Client: The target is a class I c-di-GMP-specific phosphodiesterase from Pseudomonas syringae, possibly just one domain of it. The site is an exposed strand with a neighbouring helix and loops.

Target sequence: MLATHKLPPPTFTINEIVSAIKRDEFMAFYQPQIDLHSYELSGIELLARWQHPCHGLLAPPQIFPSIVNAGLFNELSHSLIRQALSTQNNLLGQGLDFPLSINLEPSQISDSSFINTMIEQIDQGALSRRPLIIDH

Starting minibinder, 88 residues: MIKRIRIENATAEEIDDDTTEVIATMILEAEDGKELRDPVIVSIPTSEVPEDEEARSRYLTERVAAAFSQIGPGVPVEYKPIFPDEER

Folding the sequences together gives this model.
Amino acid sequence: MLATHKLPPPTFTINEIVSAIKRDEFMAFYQPQIDLHSYELSGIELLARWQHPCHGLLAPPQIFPSIVNAGLFNELSHSLIRQALSTQNNLLGQGLDFPLSINLEPSQISDSSFINTMIEQIDQGALSRRPLIIDH
Amino acid sequence: MIKRIRIENATAEEIDDDTTEVIATMILEAEDGKELRDPVIVSIPTSEVPEDEEARSRYLTERVAAAFSQIGPGVPVEYKPIFPDEER
């Protein structure tokens, strides 16, 4: 059994997802990445988790089916990017300047309106000269 | 300036057939007394995790410490044992 299947993934309504985004219940968690050739830090990956008030900490396989059904990936990504920029700026203030990577869905990457808005969000909010890296 | 990195409140869970995640709080202690706290994840292949509880705890500690050793070069990293007070 995979850890995400002790129970079937919950189904959450659109209103529950919107409320969770507004309450910052979708949180950015950070995973350091090490280059295996140099053994140096190559970056930090942003991973989404939902700190659900009743279900505890939920991982993407438990979350994303409901996000897909609600059509709210863009809204979730904007929230997580805001959190990541705040964290990156705080680390930079302490002398730590690391690239952050984010994961986008293929539909988001092909959406020019979303990409342009995301770039503006990053340009306006980032103090670091290191780029945010987009993984897909 | 960061004087010390602490990794606290670590829990480990198998999230799928092949992956064990350690979830913890990274605390960056600045020289001015300020602390920055961020939730962190370290993914470890489950096949690498020993079944023996003592060996498991030691292995996970070593992997997490290694993951954070490069965030602050020359900055000491303090890692509390996974589940130290919850194992009594």
């Amino acid at each position: 059994m995979l850890a995400t299947h002790k129970l079937p993934p919950p189904t959450f309504t659109i209103n529950e997802i919107v409320s969770a985004i507004k309450r910052d219940e979708f949180m950015a968690f950070y995973q350091p990445q090490i280059d295996l050739h140099s053994y140096e830090l190559s970056g930090i990956e942003l991973l989404a988790r939902w700190q659900h008030p009743c279900h505890g900490l939920l991982a993407p396989p438990q979350i994303f089916p409901s996000i897909v059904n609600a059509g709210l990936f863009n809204e979730l990504s904007h929230s997580l990017i805001r959190q990541a920029l705040s964290t990156q700026n705080n680390l930079l203030g302490q002398g730590l300047d690391f690239p952050l990577s984010i994961n986008l869905e293929p539909s988001q990457i092909s959406d020019s309106s979303f990409i342009n808005t995301m770039i503006e969000q990053i340009d306006q909010g980032a103090l670091s000269r290191r780029p945010l890296i987009i993984d897909h | 300036m960061i004087k010390r990195i602490r990794i606290e409140n670590a829990t480990a869970e198998e999230i799928d057939d092949d992956t064990t995640e350690v979830i913890a709080t990274m605390i960056l202690e600045a020289e001015d007394g300020k602390e920055l706290r961020d939730p962190v994840i370290v993914s470890i292949p489950t096949s690498e995790v020993p079944e023996d509880e003592e060996a498991r705890s030691r292995y996970l500690t070593e992997r997490v410490a290694a993951a954070f050793s490069q965030i602050g070069p020359g900055v000491p990293v303090e890692y509390k044992p996974i589940f130290p007070d919850e194992e009594r």

How do they meet?

Consultant: The binder's fourth strand runs along the target's, with Pro39 and Ile41 making backbone hydrogen bonds to target Tyr30. Every structure and binding effect here, however plausible, is computed rather than measured.

Client: Every replacement is in the binder. The first step combines Ile23→Thr in strand three with Leu36→Ile, Asp38→Glu and Ile41→Leu in strand four. On the target, Ile23 touches Phe29 and Leu57; Leu36, Asn90 and Leu91; Asp38, Tyr30 and Thr87; and Ile41, Phe29, Leu47 and Arg49. Is complex formation favoured or disfavoured?

Consultant: Favoured, in the prediction, so all four carry forward. Leu41 adds target Gln31, and Glu38 rests against target Thr87 while preserving the hydrogen bond to it. Ile36 keeps the same partners, and Thr23 loses target Leu57. Closer packing along the strand may explain the gain, but no single replacement can be credited.

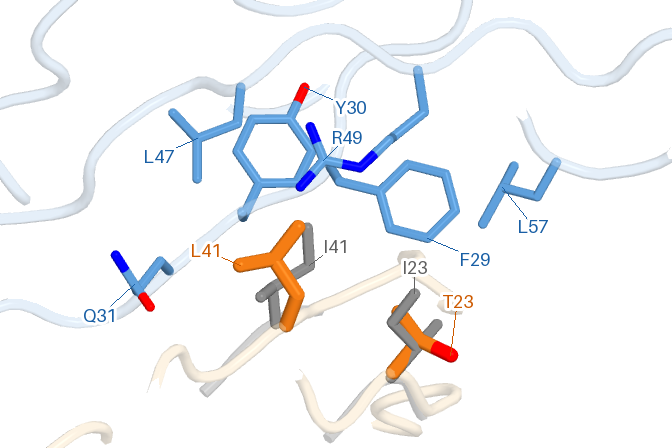
Ile41→Leu and Ile23→Thr near target Phe29, Gln31 and Leu57, with old side chains gray, new ones orange and target residues blue. In every panel, a dashed line is a polar contact in that particular model; the discussion ignores those that don't recur across predictions.

Client: Glu38 lies against target Tyr30 and hydrogen-bonds to Thr87. Where does Glu38→Gln belong: stronger binder, weaker binder or no change?

Consultant: No change is predicted, so Glu38 stays. Glutamine keeps those contacts and adds a hydrogen bond to the backbone of target Ala28. The negative charge seems dispensable.

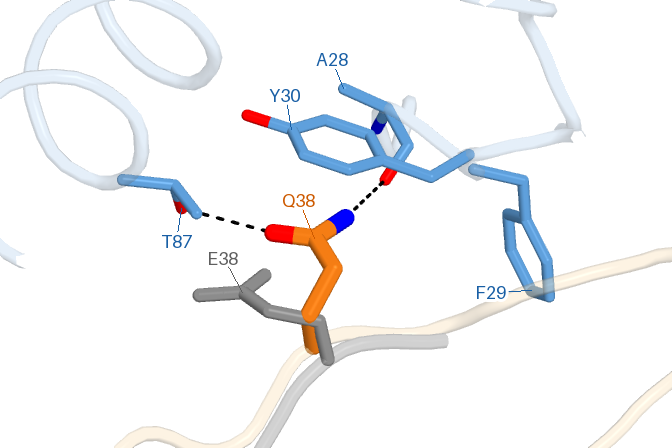
Glu38→Gln with target Ala28, Tyr30 and Thr87.

Client: Take Ile2→Trp, Leu28→Met, Val40→Tyr and Gly72→Asp. Loop residue Ile2 contacts target Gln94 and Leu96, strand residues Leu28 and Val40 meet Leu91 and Tyr30 respectively, and loop residue Gly72 grazes Leu96. Does this variant bind less or more avidly than the best design so far?

Consultant: Far less avidly, by prediction, and no reliable bound arrangement emerges. Two large aromatics may crowd the interface, though the cause cannot be isolated.

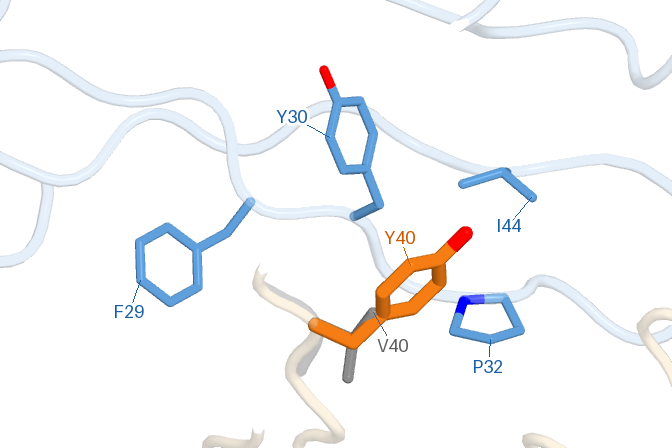
Val40→Tyr with target Tyr30, Pro32 and Ile44.

Client: Consider Glu21→Lys, Thr23→Tyr, Asp32→Ser and Gln70→Met. In strand three, Glu21 forms a salt bridge with target Arg49 and Thr23 touches Phe29. In the loops, Asp32 brushes target Gln94 and Gln70 meets Glu40 and Leu41. Would binding be weaker or stronger?

Consultant: Much weaker, the prediction says. Tyr23 adds target Leu57 and a hydrogen bond to Arg49, Met70 shifts to target Ile34, and Ser32 has no steady partner. Lys21 puts a positive charge beside target Arg49, and that repulsion plausibly outweighs the added contacts.

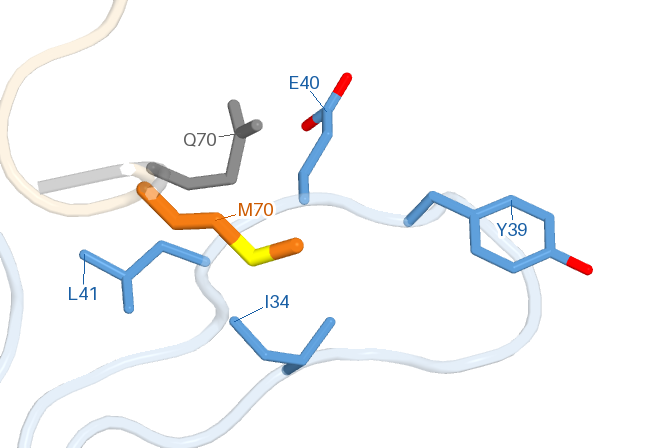
Gln70→Met with target Ile34, Glu40 and Leu41.

Client: Assume Ala30→Met, Asp32→Pro, Pro39→Leu and Val40→Lys are introduced. Ala30, in strand three, and Asp32 lie by target Gln94, while Pro39 and Val40 sit against Phe29 and Tyr30 respectively. Is binding predicted to drop?

Consultant: Yes, sharply, with no dependable placement on the target. Changing two residues in the paired strand, one to a charged lysine, may disrupt its fit.

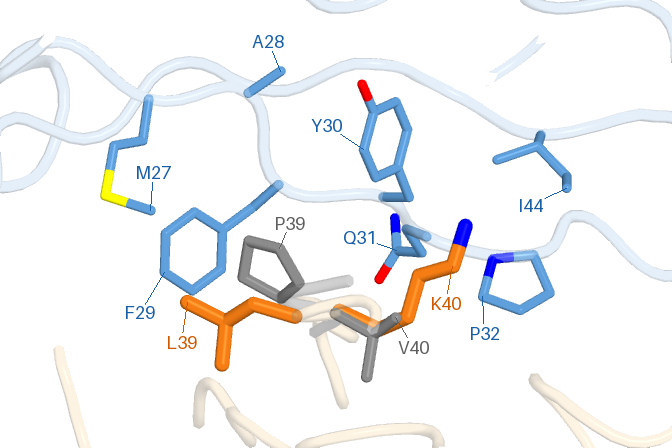
Pro39→Leu and Val40→Lys, laid onto the earlier design's pose, with target Phe29 and Tyr30.

Client: Gln70 rests on target Glu40 and Leu41. Does Gln70→Leu favour or disfavour the complex?

Consultant: Neither; predicted formation is about the same, so Gln70 remains. Leucine meets target Ile34 and Leu41, a chemically sensible match that brings no evident benefit.

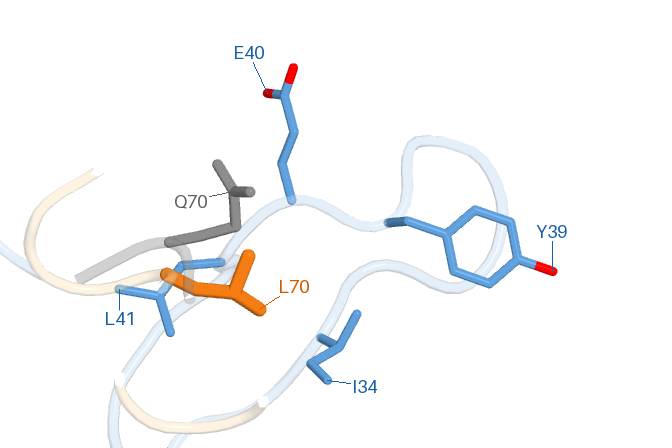
Gln70→Leu with target Ile34 and Leu41.

Client: How would you sort Asp32→Ser, Phe68→Leu, Gln70→Met and Ile71→Glu: stronger, weaker or unchanged? Besides the contacts of Asp32 and Gln70, this involves helix residue Phe68 on target Pro32 and loop residue Ile71 on target Phe98.

Consultant: A much weaker binder is predicted, without a credible docking position. Shrinking Phe68 and placing a charge by a nonpolar patch are both possible causes.

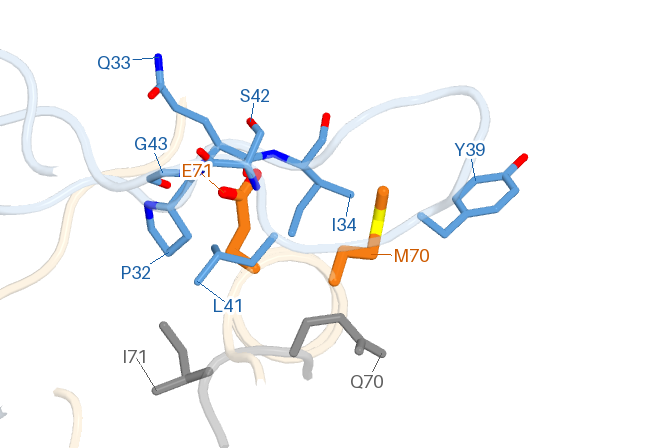
Ile71→Glu and Gln70→Met, laid onto the earlier design's pose, with target Pro32, Ile34 and Leu41.

Client: Binder Leu41 nestles among target Phe29, Gln31, Leu47 and Arg49. Does Leu41→Thr bind less or more avidly?

Consultant: Far less avidly, as modelled, and the complex no longer takes a convincing shape. Threonine is shorter and polar, so it probably fills this largely hydrophobic pocket poorly.

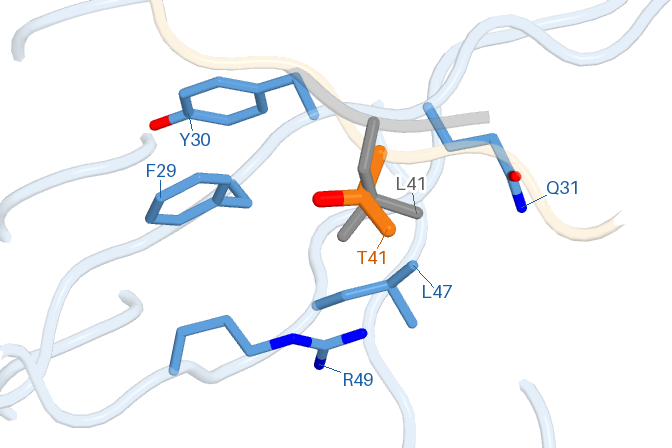
Leu41→Thr, laid onto the earlier design's pose, with target Phe29, Gln31 and Leu47.

Client: Loop residue Lys80 has no steady target contact. Would Lys80→Gly make binding weaker or stronger?

Consultant: Stronger, in the prediction, and this becomes the best design so far. Gly80 has no steady contact either. Binder Ile71 gains target Pro32 while Gln70 loses target Leu41, but those shifts do not clearly explain the improvement.

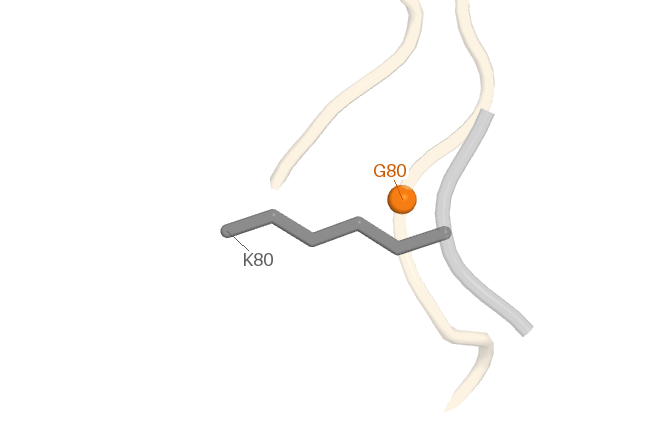
Lys80→Gly, with no target residue close enough to be drawn.

Client: Suppose we introduce Glu21→Asp, Val40→Met, Gln70→Phe and Arg88→Trp. Glu21 pairs with target Arg49 and Val40 touches Tyr30. Gln70 now only skims target Ile34, Tyr39 and Leu41, and terminal Arg88 skims Leu57. Is binding predicted to drop?

Consultant: Yes, steeply. Asp21 keeps the salt bridge, Met40 adds target Pro32, Phe70 settles on target Ile34 and Leu41, and Trp88 finds no steady partner. However, binder Ile2, Ile36 and Ile71 lose target Leu96, Leu91 and Leu41 respectively, so the added bulk may unseat the binder.

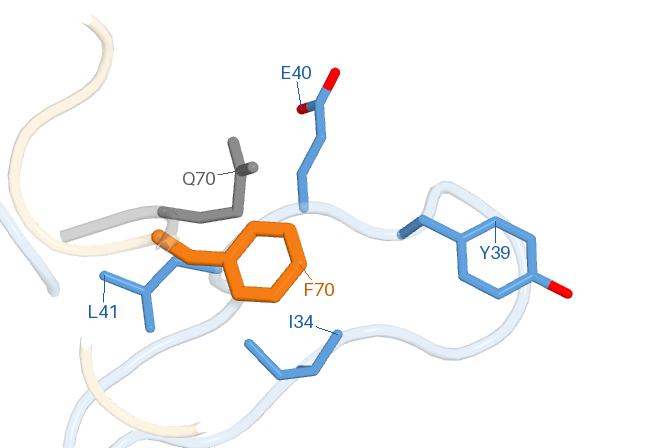
Gln70→Phe with target Ile34, Tyr39 and Leu41.

Client: Is the complex favoured or disfavoured by Leu28→Lys, Asp32→Glu, Pro39→Leu and Leu41→Ser? Leu28 touches target Leu91, Asp32 grazes Gln94, and Pro39 and Leu41 flank Phe29.

Consultant: Heavily disfavoured, by prediction, with no trustworthy bound structure. Lysine and serine remove hydrophobic packing, and serine echoes the threonine result, though neither is tested alone.

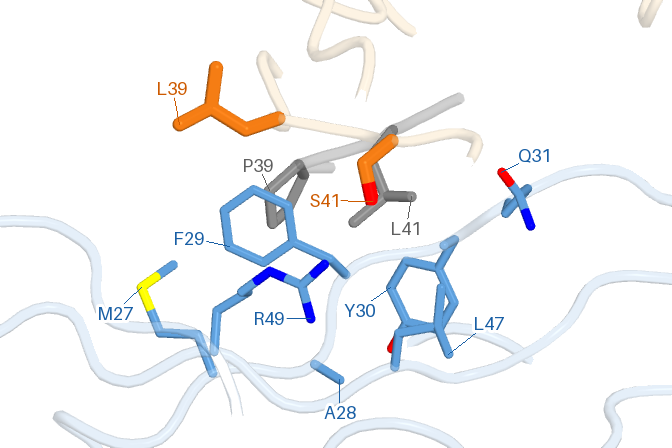
Leu41→Ser and Pro39→Leu, laid onto the earlier design's pose, with target Phe29, Tyr30 and Leu47.

Client: Sort Ala30→His, Ile36→Thr, Val40→Phe and Leu41→Ile as stronger, weaker or unchanged. Ala30 brushes target Gln94, Ile36 meets Asn90 and Leu91, Val40 meets Tyr30, and Leu41 occupies its pocket.

Consultant: A far weaker predicted binder, with no well-defined position on the target. Isoleucine fits the pocket in the starting design, so the bulkier or more polar replacements are likelier causes.

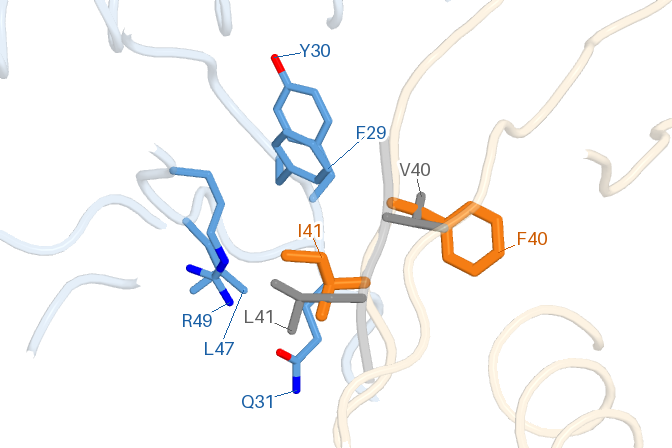
Leu41→Ile and Val40→Phe with target Phe29, Tyr30 and Leu47.

Client: What about Ile2→Val, Thr25→Ile, Leu41→Ile and Gly80→Arg? Ile2 touches target Gln94 and Leu96, Leu41 fills the pocket, and neither Gly80 nor strand residue Thr25 has a steady partner. Less or more avid?

Consultant: Less avid, as computed. Val2 keeps only target Leu96, Ile41 retains the pocket contacts and adds Arg49, and Ile25 and Arg80 engage nothing steadily. Binder Leu28 and Ile71 also lose contacts, so several small losses may add up.

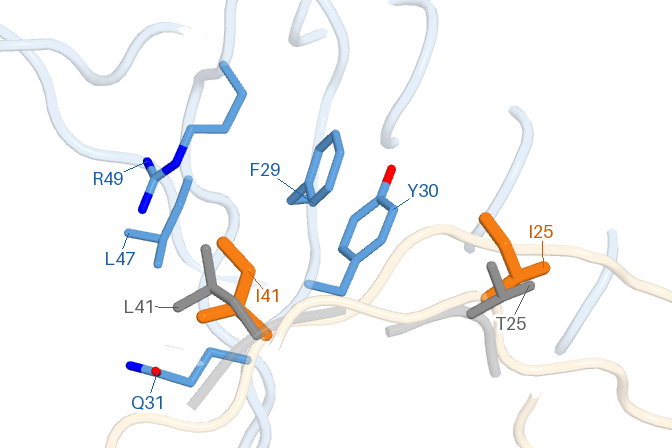
Leu41→Ile and Thr25→Ile with target Phe29, Leu47 and Arg49.

Client: Would Glu13→Asp, Leu41→Phe, Val42→Ile and Ala66→Lys weaken or strengthen binding? Beyond pocket residue Leu41, Glu13 in strand two, Val42 in strand four and Ala66 in the helix lightly touch target Lys6, Gln31 and Ile34 respectively.

Consultant: Weaken it, according to the prediction. Phe41 adds side-chain contact with target Tyr30, Asp13 loses Lys6, and the other two remain marginal. The ring may fit less comfortably, but the contacts do not establish why.

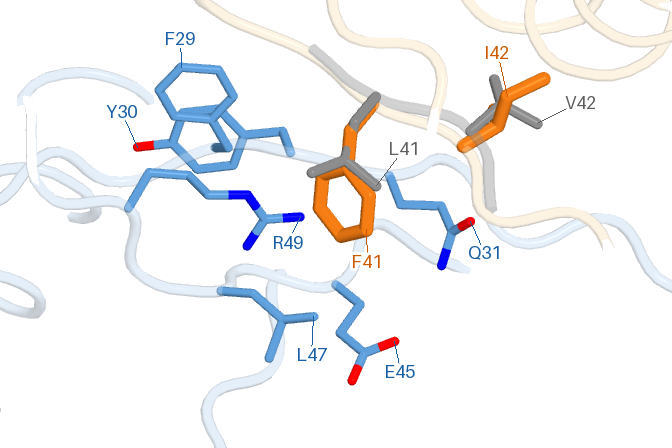
Leu41→Phe and Val42→Ile with target Phe29, Tyr30 and Gln31.

Client: Assume Leu41→Val alone, where leucine touches target Phe29, Gln31 and Leu47. Is binding predicted to drop?

Consultant: Yes, greatly. Valine keeps target Phe29 and the backbone bond to Tyr30 but misses Gln31 and Leu47, and binder Ser43 loses its backbone bond to Gln31. Hydrophobicity alone seems insufficient; the side chain also needs reach.

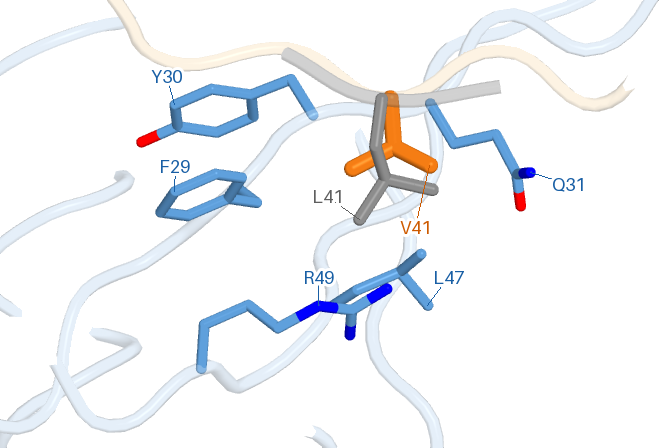
Leu41→Val with target Phe29, Gln31 and Leu47.

Client: Ile15, in strand two, just brushes target Lys6. Does Ile15→Leu favour or disfavour the complex?

Consultant: Neither, as predicted, so Ile15 stays. Leucine grazes target Ala59 instead, suggesting a peripheral position.

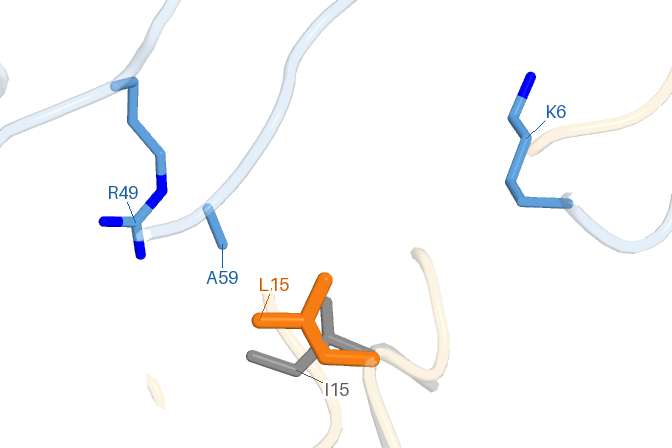
Ile15→Leu with target Lys6 and Ala59.

Client: Ile71 contacts target Pro32, Leu41 and Phe98. Is Ile71→Val stronger, weaker or unchanged?

Consultant: Essentially unchanged in the prediction, and Ile71 is kept. Valine retains only target Pro32, so the other two contacts apparently contribute little.

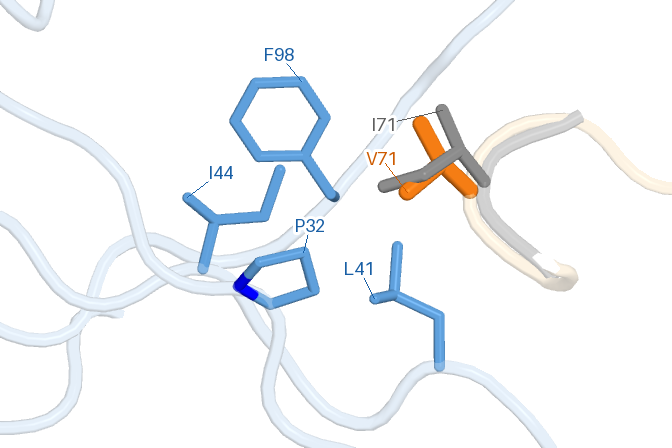
Ile71→Val with target Pro32, Leu41 and Phe98.

Client: Which design is best overall, and what does this target want?

Consultant: The best carries Ile23→Thr, Leu36→Ile, Asp38→Glu, Ile41→Leu and Lys80→Gly. It is predicted to bind far better than the start, with a confidently modelled interface.

Final sequence: MIKRIRIENATAEEIDDDTTEVTATMILEAEDGKEIREPVLVSIPTSEVPEDEEARSRYLTERVAAAFSQIGPGVPVEYGPIFPDEER

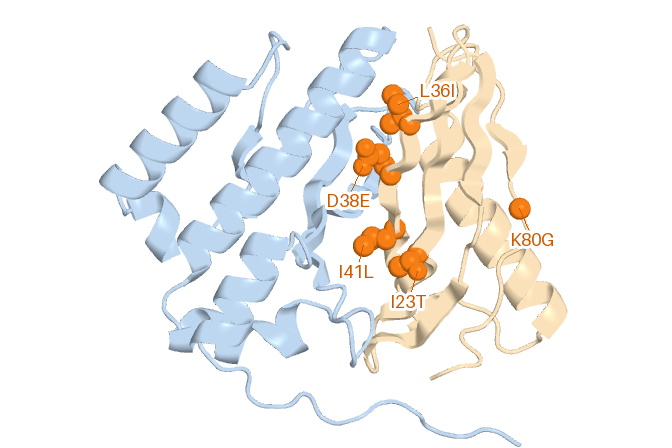
The final complex, with the target pale blue, the binder pale orange and side chains that differ from the start as orange spheres.

Consultant: The predictions favour a binder strand paired with target Tyr30, with leucine at binder position 41 reaching target Phe29, Gln31 and Leu47. Valine or threonine there is the clearest thing to avoid. Position 38 accepts glutamate or glutamine for bonding to target Thr87, position 70 accepts glutamine or leucine, and position 71 accepts isoleucine or valine. Glycine is preferred to lysine at 80, for unclear reasons.

Combined replacements give less certain guidance. They favour keeping Pro39 and compact Val40, an acid at 21 facing target Arg49, hydrophobic residues at 2, 28 and 36 against the target helix and its adjoining loop, and Phe68 on target Pro32. They argue against charges on nonpolar patches and against adding bulk merely to gain contacts.